# A minibinder against the probable endopeptidase p60 from Blautia

The target is the probable endopeptidase p60 from Blautia, or possibly one domain of it.

Target sequence: MTAQGLYDICTPVSQSEAQPGDLIFFTGTYDAGVPVTHIGIYVGNGQMIHCGHPVQYTSINSPYWQSHFYGFGRW

Starting binder: SRRERYMRILRKMARRGGKLGRLIKKGVEELEEASEEEFLEVLEELADELEEFMREDPDEDEALAELALLLVYAMIEEAEQ

Structure prediction before any mutation:
Amino acid sequence: MTAQGLYDICTPVSQSEAQPGDLIFFTGTYDAGVPVTHIGIYVGNGQMIHCGHPVQYTSINSPYWQSHFYGFGRW
Amino acid sequence: SRRERYMRILRKMARRGGKLGRLIKKGVEELEEASEEEFLEVLEELADELEEFMREDPDEDEALAELALLLVYAMIEEAEQ
């Protein structure tokens, strides 16, 4: 199952309703044939945990991650 | 709690089956049986197993394995607080 596949099985969640444990999805982080290219887990307070080489906590409000934001999902 | 939510997601992954699903199922069972004193150690072992899975045999399950690893690391962080 791909990152796009994970997005497809999740129930969409608005940014205002996102809670710790929701998945966060990004687009265009590399050249791919599908919209969703990166995933993380939202952990609250504008932070996610994701595989950014290495696994790390990162602000979702940085210019880079905001410009690549695709949506939140709840599994 | 966050732990309960993360465990619920891991159980959903385990139900998908396959080599990854069996690995996660075993890990979840060990976590559910662990004492609070053992919980961090079991999480660290599961993280190691998931990292090995991703290094040697990710196949079509790379994204699921990555997500499982993120959940495990999130629980490790909470246990260390």

The site centers on hydrophobic strand residues of the target: Leu23, Ile41, Ile49 and Val55. Around them lie target Met1, Pro20, Cys51, Tyr57 and Trp75. The 81-residue binder meets this surface mainly through helices 1 and 4.

All structures and outcomes here are computed rather than measured, so read every effect on binding as a prediction. Each trial changes the binder and is compared with the reference, the best design so far. Changes carry forward only where stated.

## Trial 1: Leu70 to Tyr, Glu77 to Phe

In helix 4, Leu70 rests against target Ile41, Ile49, His50 and Val55, and Glu77 against target Tyr57. Making both aromatic weakens the modelled interaction. Tyr70 hydrogen-bonds to the backbone of target Cys51 and Phe77 reaches target Ile49, but helix 1 loses some packing. The larger rings may shift how the binder sits.

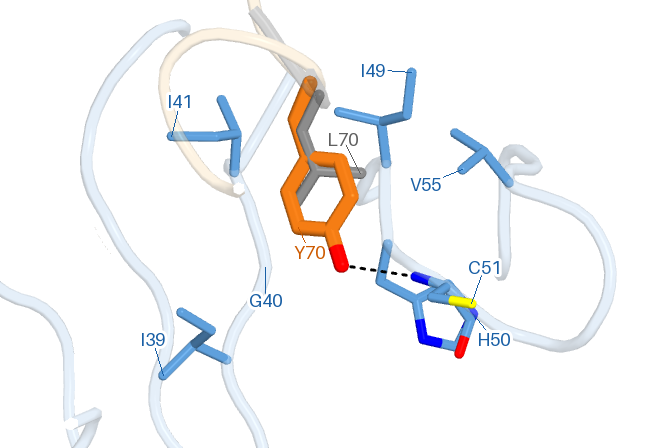
Leu70 to Tyr, with the old side chain gray, the new one orange, and target residues including Ile41, His50 and Cys51 blue. Dashes in these pictures mark polar contacts in a single prediction; the description keeps to bonds found in a majority of the models.

## Trial 2: Glu66 to His, Glu77 to Gln

These helix 4 glutamates touch target Cys51 and Tyr57, respectively. The variant ranks worse. Gln77 keeps its partner, but His66 finds no stable one, and binder Arg5 loses its salt bridge to target Asp22. Either loss could contribute.

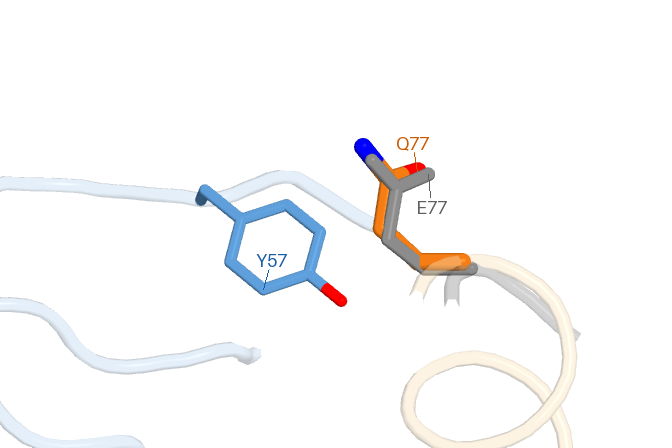
Glu77 to Gln beside target Tyr57.

## Trial 3: Glu62 to Arg, Ala74 to Val

In helix 4, Glu62 has no lasting target contact, while Ala74 grazes target Ile49 and Tyr57. Predicted affinity hardly moves. Arg62 brushes target Met1 and Val74 packs against target Ile49. Binder Arg2 loses its hydrogen bond to the backbone of target Val43, perhaps offsetting the gain.

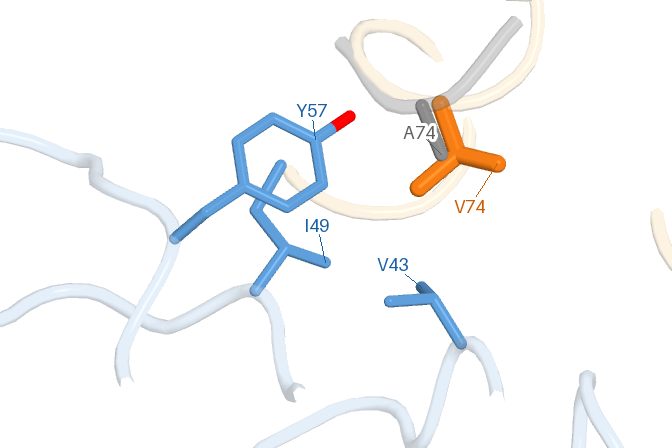
Ala74 to Val near target Val43, Ile49 and Tyr57.

## Trial 4: Glu77 to Arg

Glu77 lies against target Tyr57. Reversing its charge has a neutral predicted effect. Arg77 meets the same ring, suggesting that this contact depends more on the side chain's carbon stem than on its charge.

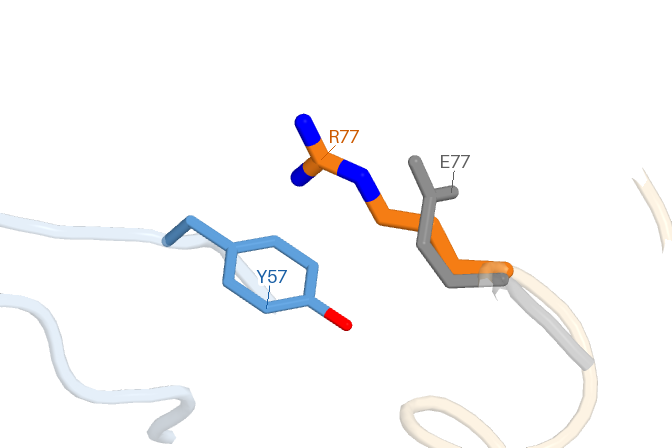
Glu77 to Arg beside target Tyr57.

## Trial 5: Met13 to Ala, Glu66 to Phe

Met13, in helix 1, contacts target Trp75, and Glu66 contacts target Cys51. The pair of changes ranks level with the reference. Both new residues keep those partners, which may explain the tolerance, although opposing effects could also cancel.

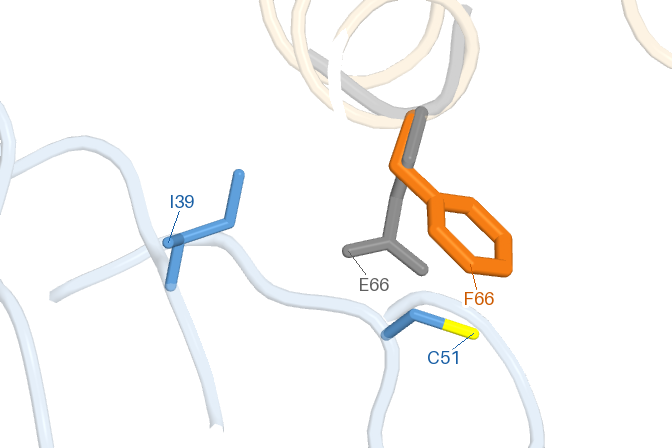
Glu66 to Phe near target Ile39 and Cys51.

## Trial 6: Arg5 to Gly, Tyr73 to Ser

Arg5, in helix 1, hydrogen-bonds to the backbone of target Pro20, forms a salt bridge with target Asp22, and touches target Gly21 and Arg74. Tyr73, in helix 4, covers target Val55. Predicted affinity decreases sharply.

Gly5 loses the arginine's contacts, and Ser73 only skims target Ile49 and Val55. Glycine also tends to destabilize helices, so both lost contacts and a looser backbone may contribute. Neither change can be blamed separately.

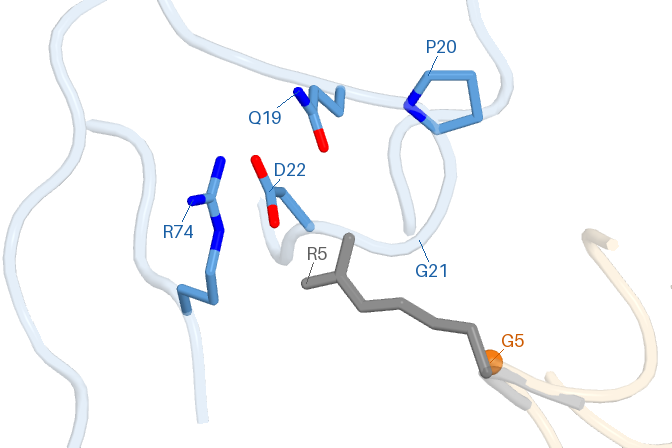
Arg5 to Gly near target Pro20, Gly21, Asp22 and Arg74.

## Trial 7: Leu71 to Ala

Leu71, in helix 4, presses against target Ile41. With alanine here, the modelled interaction gets stronger, and this design becomes the reference.

Ala71 scarcely reaches target Ile41, but binder Tyr6 now packs there. Binder Arg5 exchanges its salt bridge for a hydrogen bond to target Gln19. Removing bulk plausibly lets helix 1 settle better: a residue can touch the target and still obstruct its neighbors.

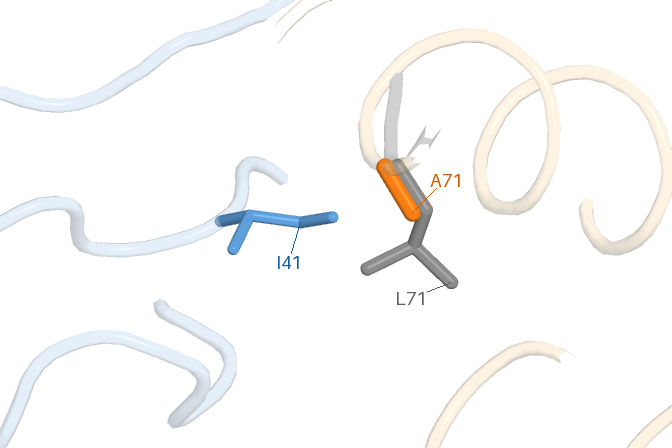
Leu71 to Ala beside target Ile41.

## Trial 8: Ala74 to Val

In the new reference, Ala74 lightly touches target Val43, Ile49 and Tyr57. The change is computed to be neutral. Val74 sits against target Ile49, while binder Arg2 and Arg5 lose hydrogen bonds, possibly an even trade.

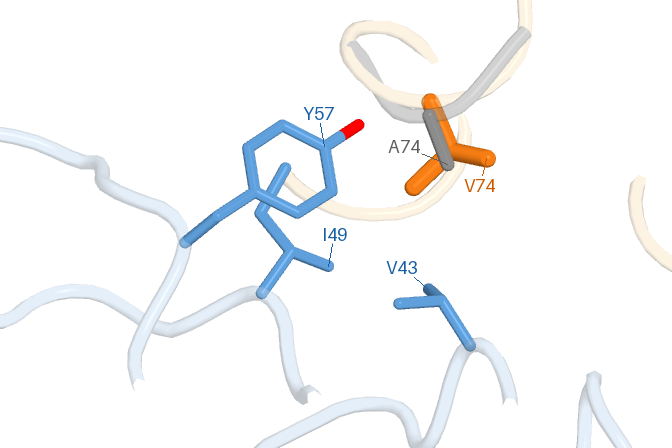
Ala74 to Val with target Val43, Ile49 and Tyr57.

## Trial 9: Tyr73 to Lys, Ala79 to Val

Tyr73 rests on target Val55, while Ala79, further along helix 4, has no regular partner. The ranking holds steady. Val79 stays out of contact, and Lys73 still meets target Val55, its long carbon chain probably standing in for the ring.

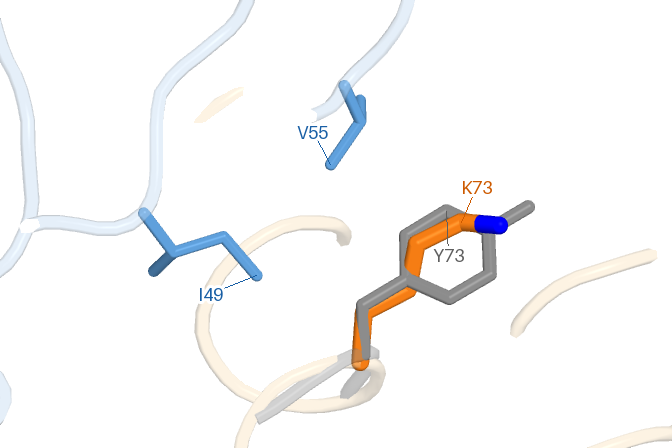
Tyr73 to Lys near target Ile49 and Val55.

## Trial 10: Met13 to Val, Glu77 to Arg

Met13 contacts target Trp75, and Glu77 contacts target Tyr57. The predicted effect is positive, so both changes join Ala71 in the reference.

Each new residue keeps the old partner, and binder Leu70 now also reaches target Cys51, suggesting a subtle improvement in fit. Arg77 alone is neutral in trial 4, which hints at a role for the compact Val13. That design still has Leu71, however, so the credit remains with the pair.

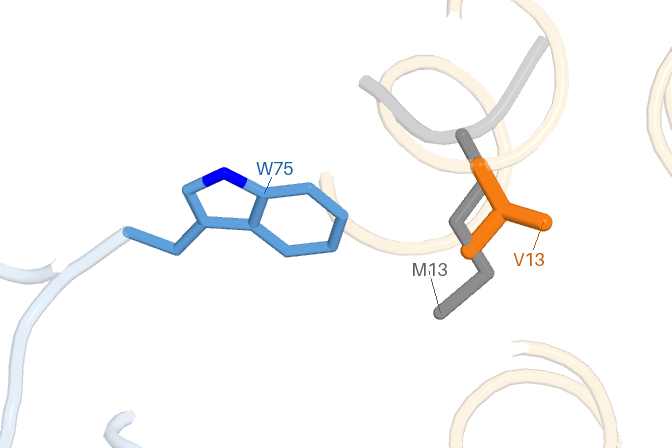
Met13 to Val beside target Trp75.

## Trial 11: Ala74 to Val

With Val13 and Arg77 in the binder, Ala74 just reaches target Ile49 and Tyr57. Valine leaves predicted affinity about where it is. It packs against target Ile49, but binder Arg2 releases target Pro20 and Val43, which may cancel the benefit.

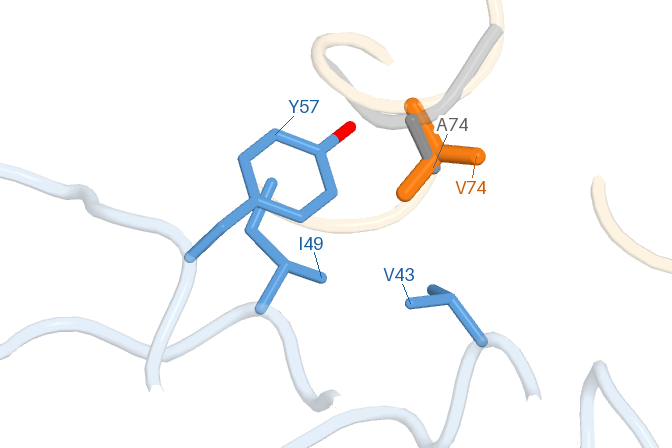
Ala74 to Val facing target Val43, Ile49 and Tyr57.

## Trial 12: Ser35 to Asp, Ala74 to Val

Ser35 lies in a loop outside the interface, and Ala74 grazes target Ile49 and Tyr57. The variant ranks about the same. Asp35 gains no partner and the contacts shift as in trial 11, so the loop change appears silent.

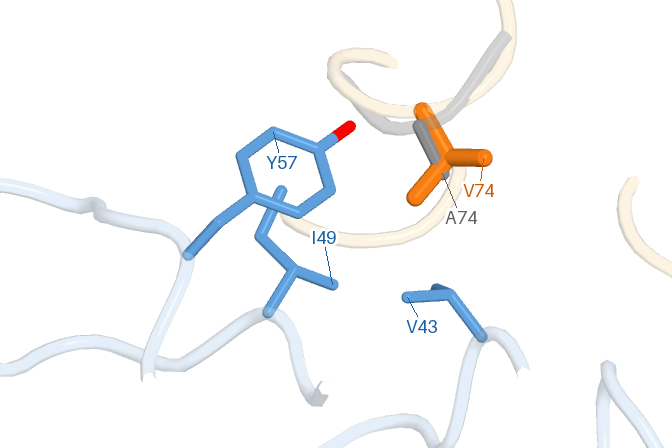
Ala74 to Val alongside target Val43, Ile49 and Tyr57.

## Trial 13: Arg2 to His

Arg2, in helix 1, touches target Pro20 and hydrogen-bonds to the backbone of target Val43. The modelled interaction is about as strong with histidine. His2 keeps the proline contact without the hydrogen bond. That bond therefore seems dispensable, and its loss alone is a poor explanation for the Val74 results.

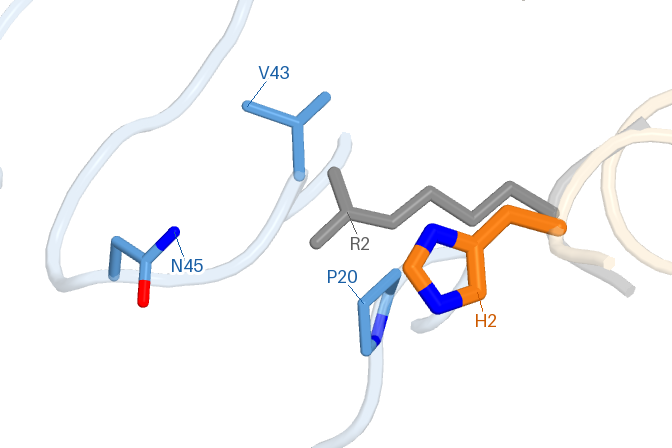
Arg2 to His near target Pro20, Val43 and Asn45.

## Trial 14: Glu66 to Tyr

Glu66 sits against target Cys51. Tyrosine is computed to be strongly unfavorable. The binder cannot be placed reliably, so contacts offer no explanation. Since Phe66 is tolerated in trial 5, ring size alone seems insufficient; the added hydroxyl or the differences elsewhere in the binder may matter.

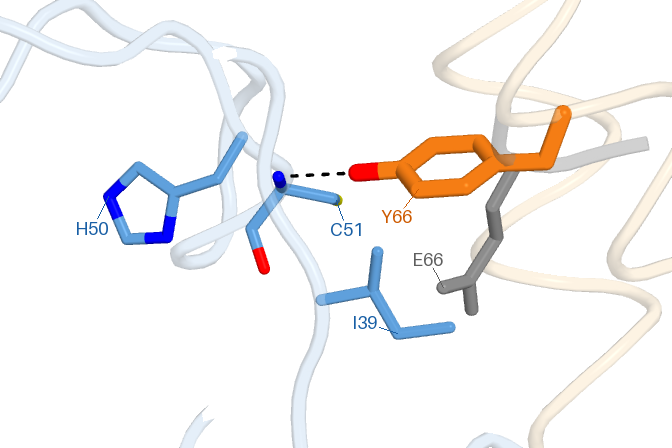
Glu66 to Tyr with target Ile39, His50 and Cys51.

## Trial 15: Arg15 to Ala, Ala74 to Val

Arg15, in helix 1, makes no persistent target contact, and Ala74 brushes target Ile49 and Tyr57. The predicted effect is negligible. Ala15 remains unengaged, while Val74 packs against target Val43 and Ile49. Rearranged helix 1 contacts may again balance the extra packing.

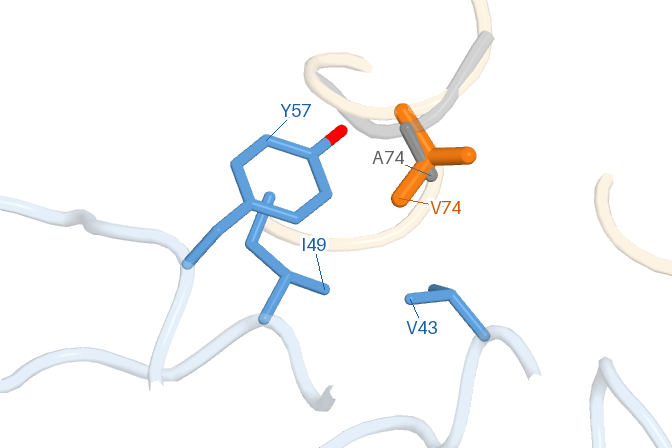
Ala74 to Val next to target Val43, Ile49 and Tyr57.

## Trial 16: Lys12 to Phe, Leu67 to Trp

Lys12, in helix 1, lies along target Trp75 and hydrogen-bonds to its backbone. Leu67, in helix 4, nestles among target Leu6, Leu23, Ile41 and Trp75. Predicted affinity decreases.

Phe12 adds contact with target Ile9, but its ring cannot supply the hydrogen bond. Trp67 keeps the leucine's partners, while the binder's own Ile9 moves from target Ile41 to target Trp75. The lost bond, crowding at the center, or both may be responsible.

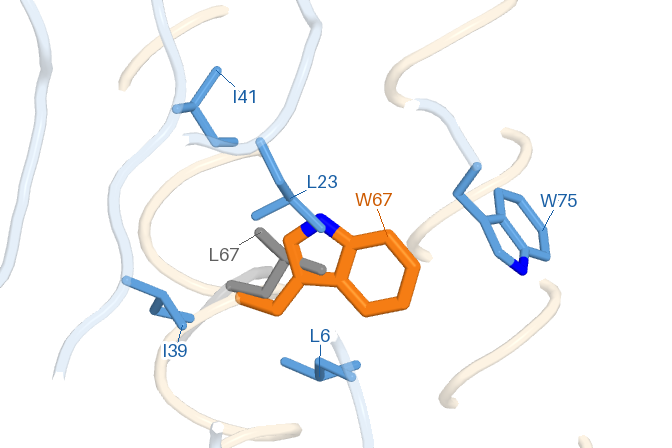
Leu67 to Trp among target Leu6, Leu23, Ile41 and Trp75.

## Trial 17: Lys19 to Arg, Ala74 to Val

Lys19, in helix 2, is off the interface, and Ala74 skims target Ile49 and Tyr57. The ranking is essentially unchanged. Arg19 keeps the charge and finds no partner, while Val74 apparently makes the same trade as in trial 11.

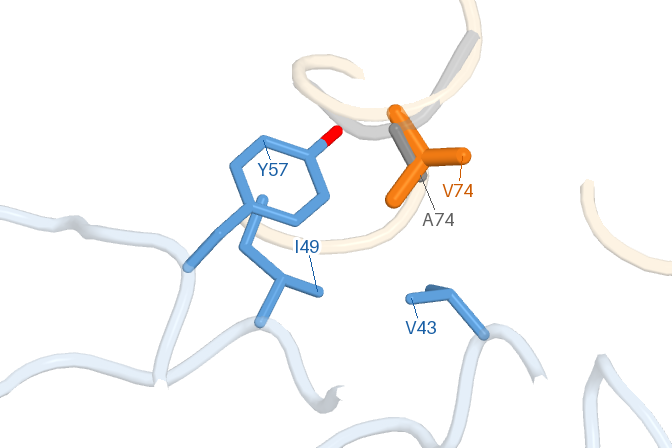
Ala74 to Val opposite target Val43, Ile49 and Tyr57.

## Trial 18: Asp61 to Ile

Asp61, in the loop before helix 4, hydrogen-bonds to the backbone of target Met1. Predicted affinity stays similar. Ile61 makes only glancing contact there. The bond may be worth little because water competes for polar groups at an interface's edge.

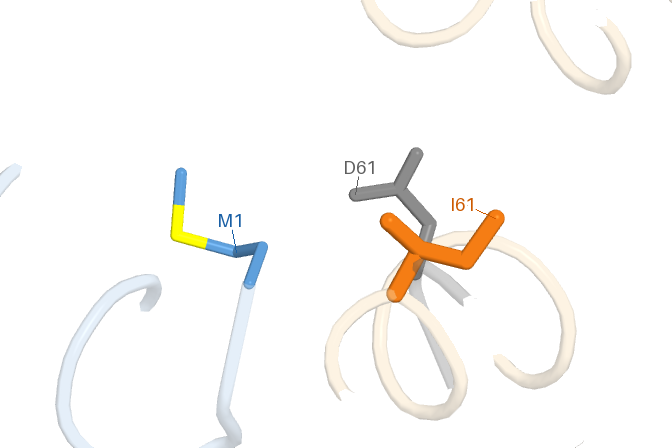
Asp61 to Ile beside target Met1.

## Trial 19: Glu80 to Arg

Glu80, near the end of helix 4, has no stable target partner. The reversal is computed to be neutral. Arg80 has none either, probably lying too far away for its charge to matter.

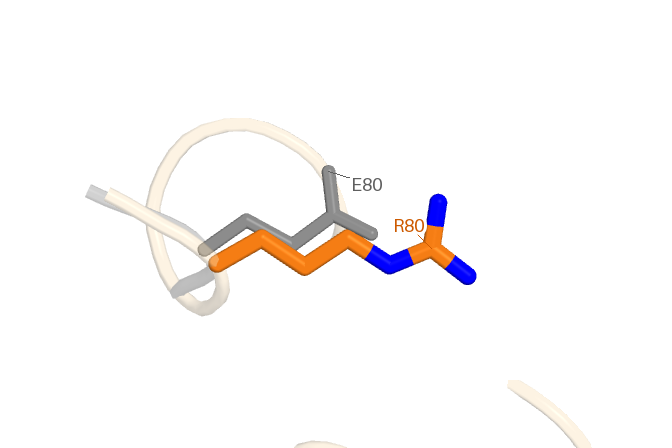
Glu80 to Arg, with no target residue close enough to draw.

## What the target wants from a binder

The best design comes from trial 10. It combines Met13 to Val, Leu71 to Ala and Glu77 to Arg, ranks better than the start, and has a confidently predicted interface.

Final binder: SRRERYMRILRKVARRGGKLGRLIKKGVEELEEASEEEFLEVLEELADELEEFMREDPDEDEALAELALLAVYAMIREAEQ

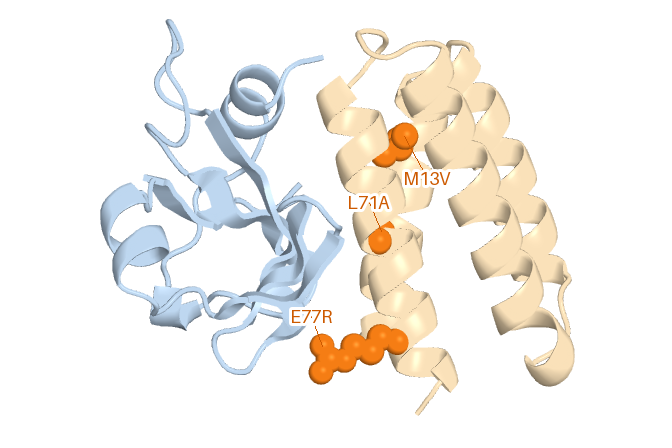
The final complex, with the target pale blue, the binder pale orange, and side chains that differ from the start as orange spheres.

The predictions favor a center of medium-sized aliphatic side chains. Binder Leu64 and Leu67 together cover target Leu6, Leu23, Ile41 and Trp75, while binder Leu70 spans the strands around target Ile49 and Val55. Beside them, position 71 does better with alanine than leucine, apparently leaving room for binder Tyr6.

Around this center, the favored binder has Lys12 and Val13 on target Trp75, Arg5 by target Gln19, Glu66 on target Cys51 and Arg77 on target Tyr57. Position 73 accepts tyrosine or lysine, both long enough to reach target Val55.

The predictions argue most strongly against Tyr66 and against Gly5 with Ser73. They also disfavor Tyr70 with Phe77, Phe12 with Trp67, and His66 with Gln77, each tested only as a pair. Extra packing from Val74, the hydrogen bonds at positions 2 and 61, and the changes tried outside the interface make little predicted difference. On this surface, the models appear to reward a good joint fit of helices 1 and 4 more than added bulk.